Designing a minibinder against an actinomycete peroxiredoxin

The target was a thioredoxin-dependent peroxiredoxin from Actinomycetes, a member of an enzyme family that reduces peroxides.

Target sequence: MLEIGSSAPDITLEDTEGKTVRLSGYQGQGPVLIYFMRSATCPVCNRHVQDLVRSELDGVRVLIAVPADRQEAARWKAKRRVPFTVLVGRPHDEVGLARKVFGSMQQSGSILIDAQGIVRHAHGATMPTAGYDKKGITAAVQALRTGV

Starting binder, 73 residues: GLVFNDDDRKFIRKFVKLFLAENPGEEGKEKLQYIILDGQEKQLKNVDDEKEWEELVDYHYRVMEYVEELLAQ

The site centred on a target loop running from Arg38 to Cys42 and the helix that follows, carrying Pro43, Val44 and Arg47. Around it lay a basic stretch, Lys79 to Arg81, and a more hydrophobic surface including Phe102, Met105, Met127 and Pro128. The binder faced this site with its second and third helices.

Every structure and outcome described here came from prediction, and none from experiment. All mutations were in the binder, and each variant was built on and compared with the reference, meaning the best design up to that point.

1. M64T and E68Q, both in helix 3, scored far below the starting design. Met64 had rested against the target's Val44, while Glu68 touched its Met127 and hydrogen-bonded to Thr129. The variant could not be placed reliably on the target. Lost hydrophobic bulk or lost charge might have been responsible, but the two were not separated.

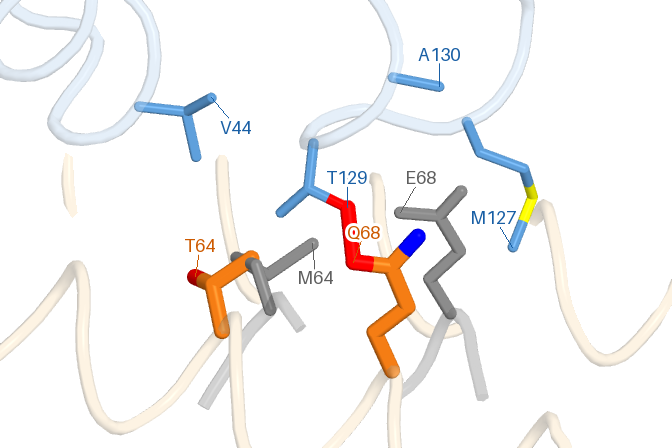
M64T and E68Q near target Val44, Met127 and Thr129, with old side chains gray, new ones orange and target residues blue. In every panel, a dashed line is a polar contact in that particular model; the text goes by what most predictions agree on, which may be fewer bonds.

2. With E41K in helix 2 and Y61E in helix 3, the modelled interface deteriorated sharply. Glu41 had formed a salt bridge with the target's Arg38 and hydrogen bonds to Ser39 and Thr41, while Tyr61 covered target Val44 and Arg47. No dependable binding arrangement emerged. Placing lysine near an arginine and removing an aromatic ring were both plausible causes.

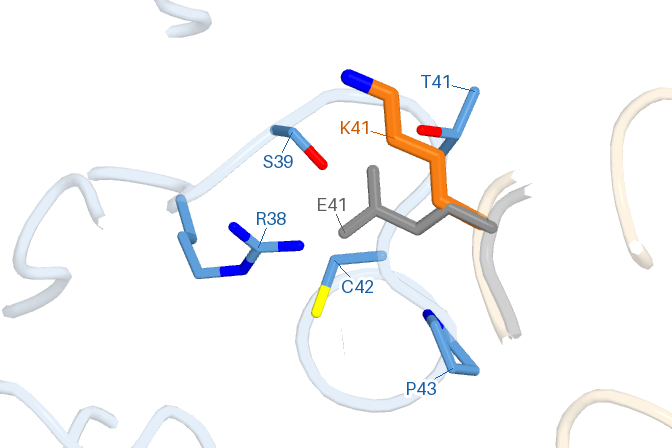
E41K, overlaid on the earlier pose, beside target Arg38, Ser39 and Thr41.

3. E30I in helix 2 and E54D in helix 3 scored above the starting design, and this variant became the reference. Glu30 had only grazed the target, whereas isoleucine settled against its Thr126 and Met127. Asp54 formed a salt bridge with target Arg80, which the binder's Glu50 gave up, and the binder's Tyr34 gained a hydrogen bond to the backbone of target Thr126. Either mutation could have contributed.

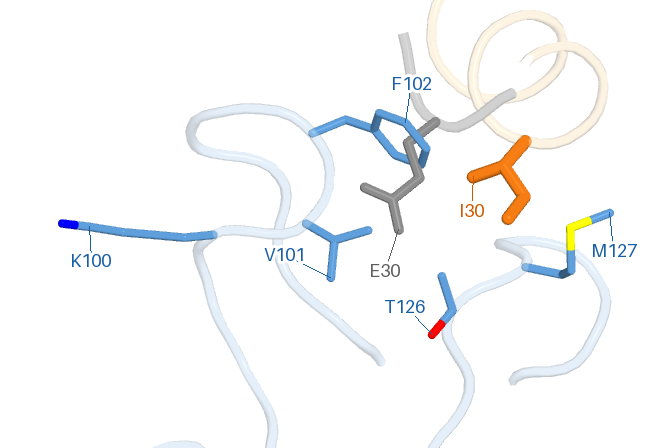
E30I near target Val101, Phe102, Thr126 and Met127.

4. Under I30E alone, the modelled interface deteriorated. The restored glutamate left the target's Thr126 and Met127 and merely brushed Val101, and the binder's Tyr34 lost its backbone hydrogen bond. Because Asp54 stayed in place, this showed that isoleucine itself mattered, probably because a branched hydrocarbon suited that surface better than a charge.

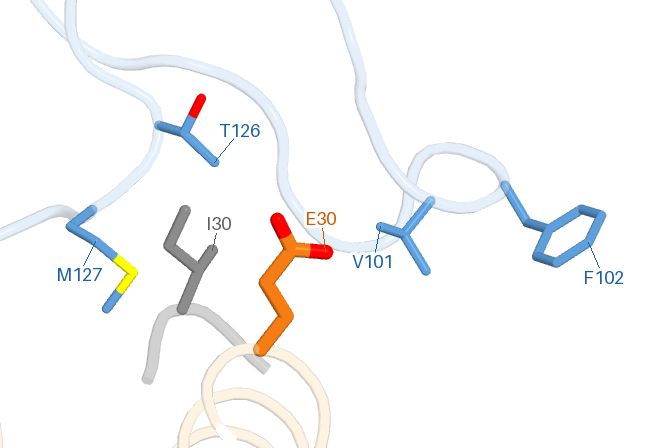
I30E near target Val101, Thr126 and Met127.

5. The helix 2 pair I30L and Q33R scored below the reference. Leucine kept contact with the target's Met127 but exchanged Thr126 for Phe102. Arg33 also kept Met127 but lost the contact that glutamine had made with target Pro128. Tyr34 of the binder again lost its backbone hydrogen bond. Side-chain shape may have mattered at position 30, though the arginine could equally have been at fault.

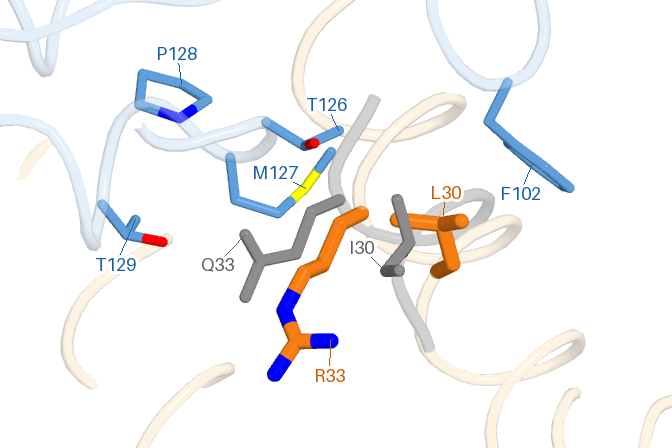
I30L and Q33R near target Phe102, Thr126, Met127 and Pro128.

6. Combining Y34H in helix 2 with V57A in helix 3 made the modelled interface deteriorate. Histidine retained the target's Met105 and Pro128, but lost tyrosine's contact with Arg38 and its hydrogen bond to the Thr126 backbone. Alanine hardly reached target Pro43, where valine had lain against both Pro43 and Asn46. Both smaller side chains seemed to leave the site less well filled.

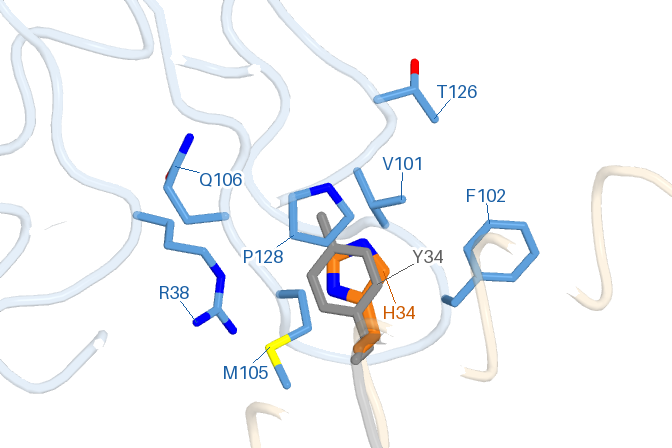
Y34H near target Arg38, Met105, Thr126 and Pro128.

7. W53Y and E68L, in helix 3, scored far below the reference. Tyrosine stayed against the target's Lys79 and Arg80 and added a hydrogen bond to the Ala40 backbone, but lost tryptophan's contact with Asn46. Leucine touched target Thr129 but could not hydrogen-bond to it as glutamate had. The new bond evidently did not offset the losses, which could not be assigned to one mutation.

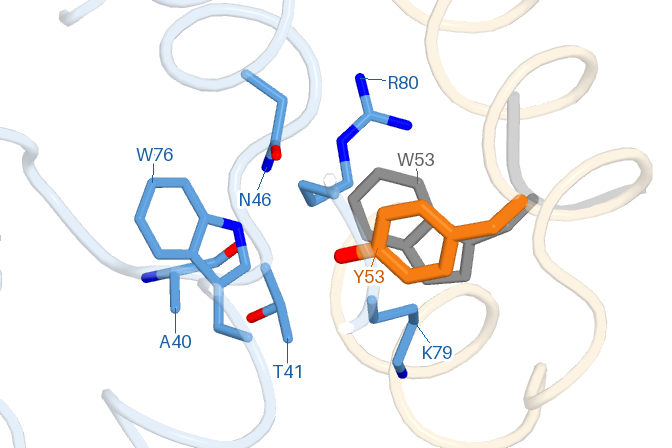
W53Y near target Ala40, Asn46, Lys79 and Arg80.

8. I30E together with K31Y, its neighbour in helix 2, scored below the reference. Glutamate again surrendered the target's Thr126 and Met127. Lys31 had been just within reach of target Phe102, and tyrosine found no lasting partner. Since I30E had already been unfavorable alone, the result said little about the aromatic ring, except that it did not compensate.

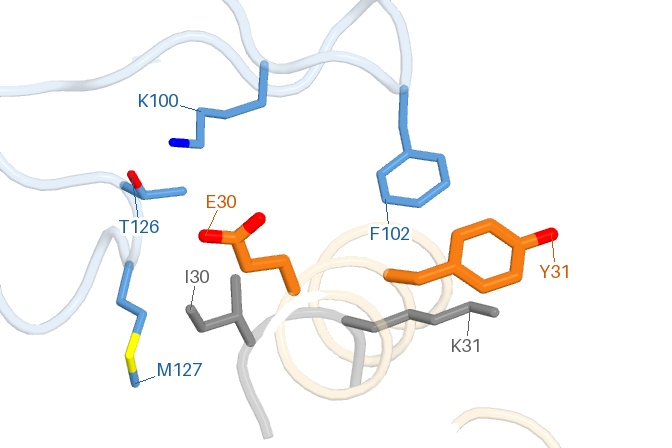
I30E and K31Y near target Phe102, Thr126 and Met127.

9. The modelled interface deteriorated with E41H in helix 2. Histidine still touched and hydrogen-bonded to the target's Thr41, but glutamate's salt bridge with Arg38, hydrogen bond to Ser39 and contact with Cys42 all disappeared. A largely neutral ring apparently could not engage this loop as fully as a carboxylate on a flexible chain.

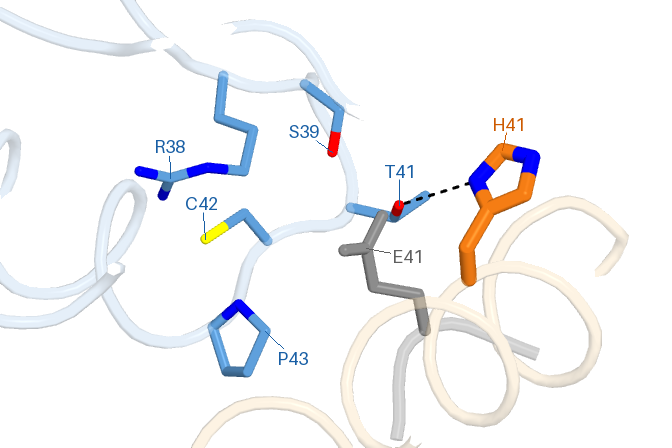
E41H beside the target loop from Arg38 to Pro43.

10. L37N, in helix 2, scored below the reference. Leucine had sat against the target's Pro43 and Pro128, whereas asparagine only skimmed Arg38, Cys42 and Pro128. The binder's Ile30 and Tyr34 also lost contacts. Proline rings offer nonpolar surface, so a small polar amide was probably a poor match.

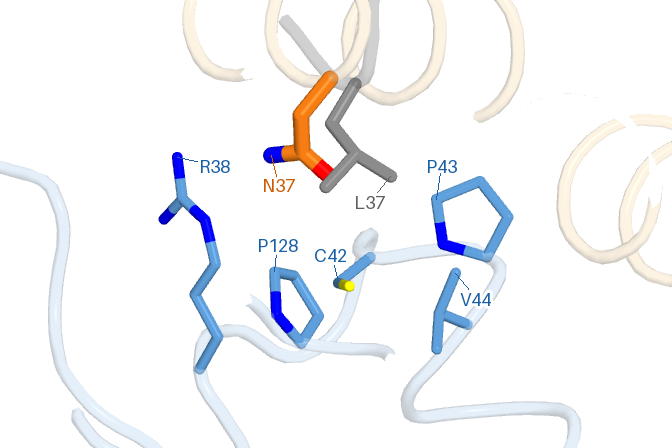
L37N near target Arg38, Cys42, Pro43 and Pro128.

11. E41V also scored below the reference. Valine preserved contact with the target's Thr41 and Cys42, but had no way to make glutamate's salt bridge or hydrogen bonds. Together with the histidine result, this suggested that the loop rewarded polar partnering as well as simple contact.

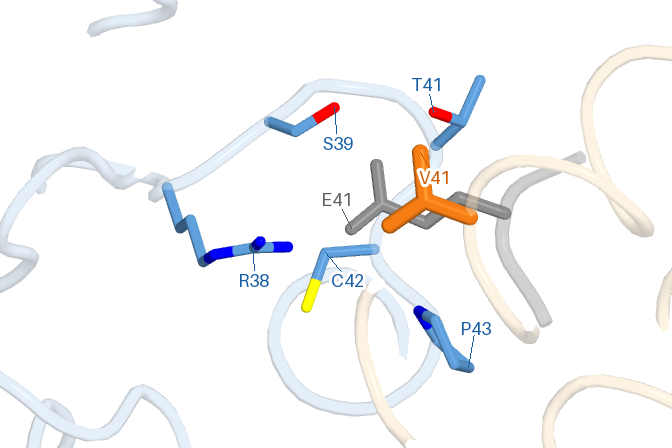
E41V near target Arg38, Ser39, Thr41 and Cys42.

12. After E26K and E50T, the modelled interface deteriorated severely, and the binder had no trustworthy position on the target. Glu26 had made no persistent contact, while Glu50 in helix 3 had formed a salt bridge with the target's Arg81. Losing that bridge was the more direct explanation, although both mutations made the binder less negative against a site rich in basic residues.

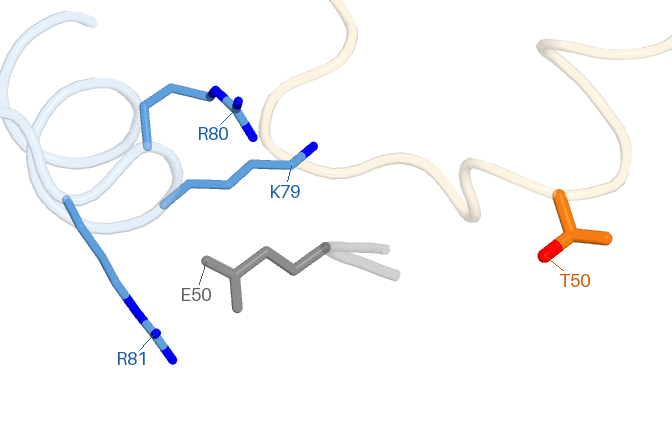
E50T, overlaid on the earlier pose, beside target Lys79, Arg80 and Arg81.

13. Q33I, in helix 2, scored above the reference and was carried forward. Isoleucine kept glutamine's contacts with the target's Met127 and Pro128 and reached Met105 too. A nonpolar side chain plausibly suited this methionine and proline surface better than an amide. Elsewhere, the binder's Tyr61 gained contact with target Thr129, while its Ile30 let go of Met127.

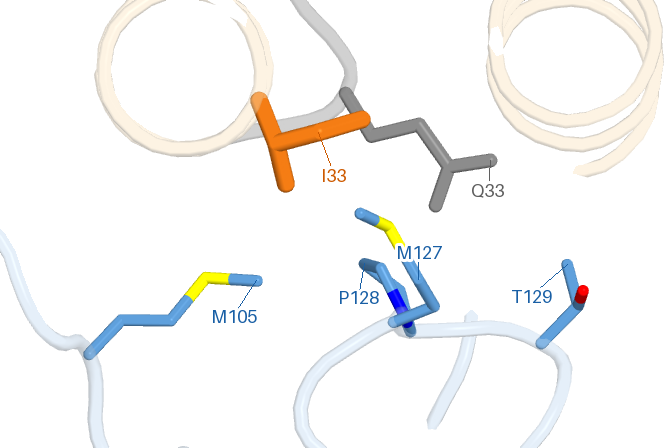
Q33I near target Met105, Met127 and Pro128.

14. With E50D and H60D, both in helix 3, the modelled interface improved, giving a new reference. Glu50 had paired only with the target's Arg81, but the shorter aspartate formed salt bridges with Lys79, Arg80 and Arg81. Asp60 lay against target Pro43, as histidine had. The better placed carboxylate was an appealing explanation, though the extra negative charge at position 60 might also have helped.

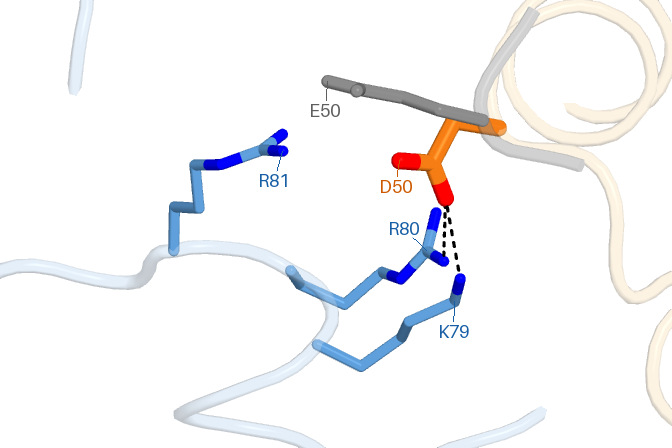
E50D beside target Lys79, Arg80 and Arg81.

15. E68K, in helix 3, scored far below the reference. Glutamate had touched the target's Met127 and hydrogen-bonded to both the side chain and backbone of Thr129. Lysine made only glancing contact with Thr129, and the binder's Lys31 and Tyr34 came away from target Phe102. Lysine cannot accept hydrogen bonds as a carboxylate does, so this end of the helix probably lost an anchor.

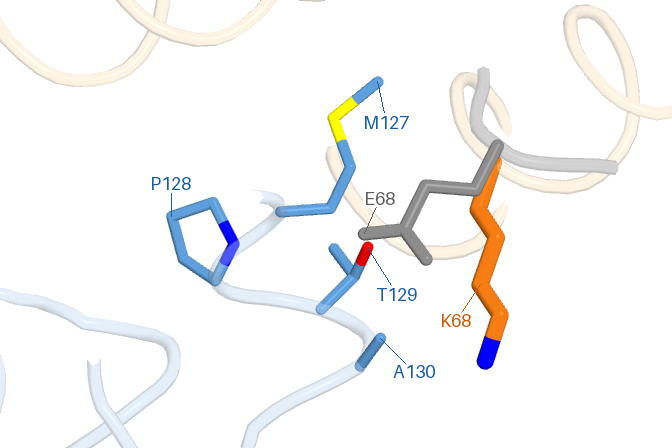
E68K near target Met127, Pro128 and Thr129.

16. L37E, in helix 2, caused the modelled interface to deteriorate drastically. Leucine had nestled against the target's Arg38, Met105 and Pro128, and with glutamate no credible arrangement was found. Despite the nearby arginine, burying a charge here was probably too costly, in line with the earlier asparagine result.

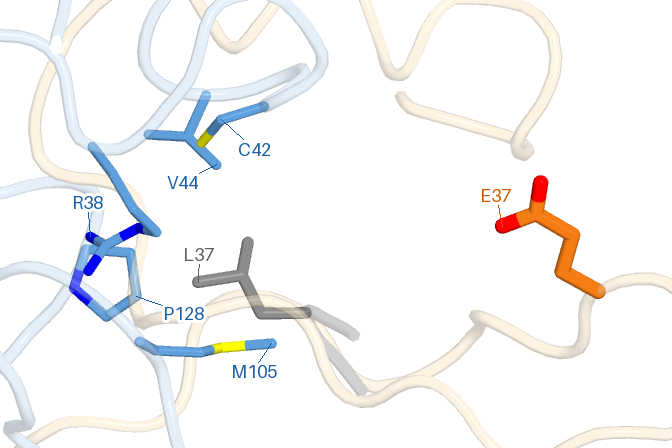
L37E, overlaid on the earlier pose, near target Arg38, Met105 and Pro128.

17. E41S in helix 2, paired with E68V in helix 3, scored below the reference. Serine touched the target's Thr41 but lost glutamate's hydrogen bond to Ser39 and contact with Cys42. Valine scarcely reached target Met127 and Thr129 and made no hydrogen bonds. Both side chains seemed too short to stand in for glutamate, though their separate effects were unknown.

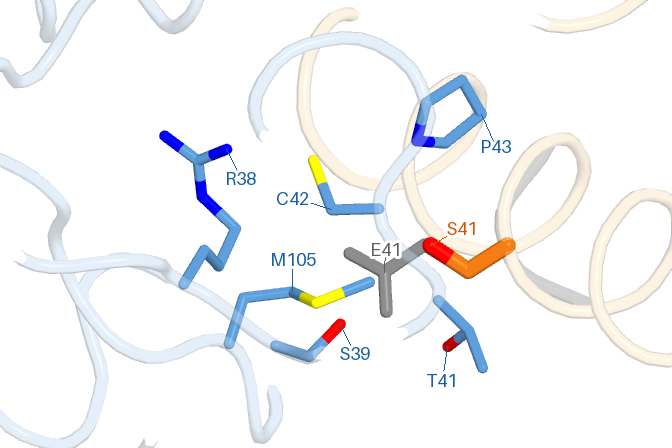
E41S near target Ser39, Thr41 and Cys42.

18. For Q40N in helix 2 and D60A in helix 3, the modelled interface deteriorated greatly. Both positions touched the target's Pro43 before and after. Elsewhere, the binder's Glu41 regained a hydrogen bond to target Thr41, and its Lys31 lost contact with Phe102. These small shifts did not explain so large a drop.

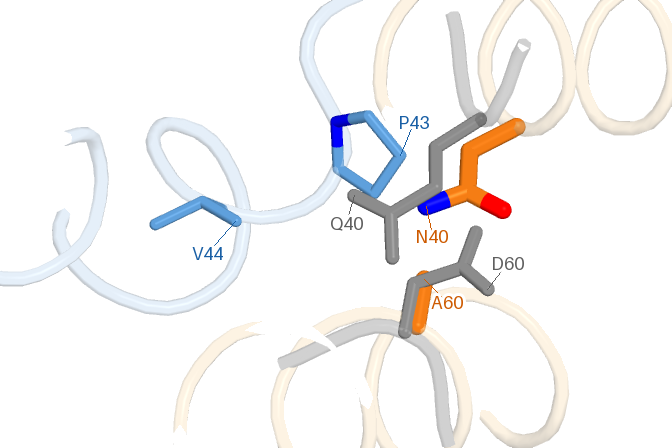
Q40N and D60A near target Pro43 and Val44.

The best design overall was variant 14, carrying E30I, Q33I, E50D, E54D and H60D. It scored far above the starting design, and its interface was predicted with confidence.

Final sequence: GLVFNDDDRKFIRKFVKLFLAENPGEEGKIKLIYIILDGQEKQLKNVDDDKEWDELVDYDYRVMEYVEELLAQ

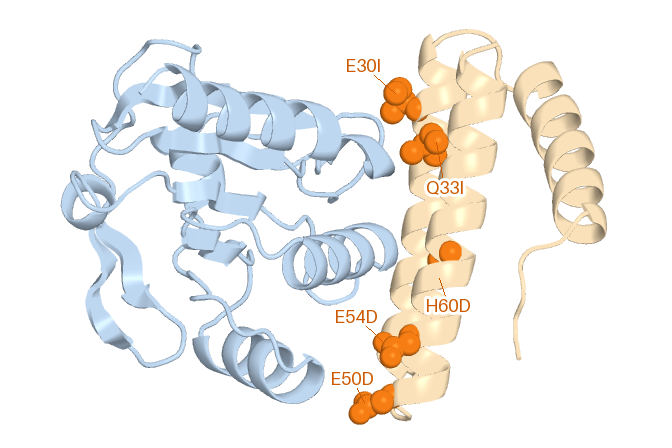
The final complex, with the target pale blue, the binder pale orange and side chains that differ from the start as orange spheres.

What, then, did this target want from a binder? The predictions favored hydrophobic side chains along helix 2: isoleucine at 30 and 33 and leucine at 37, facing the target's Phe102, Met105, Met127 and Pro128. Beside them, the binder's Tyr34 combined an aromatic surface with a hydrogen bond to the target backbone.

They also favored acids at particular places. Glutamate at 41 engaged the target loop around Ser39, and glutamate at 68 held target Thr129. Aspartate at 50 met the target's Lys79 to Arg81, although its benefit was seen only together with Asp60. The binder's Gln40, Trp53, Val57, Tyr61 and Met64 covered the target helix from Pro43 to Arg47 and appeared worth keeping, but each had been changed only alongside another mutation.

The clearest things to avoid, according to the predictions, were polar or acidic side chains at 37, glutamate at 30, loss of the carboxylate at 41 and lysine at 68. Negative charge was favored where it had a well placed partner, and nonpolar bulk where the target offered methionine and proline.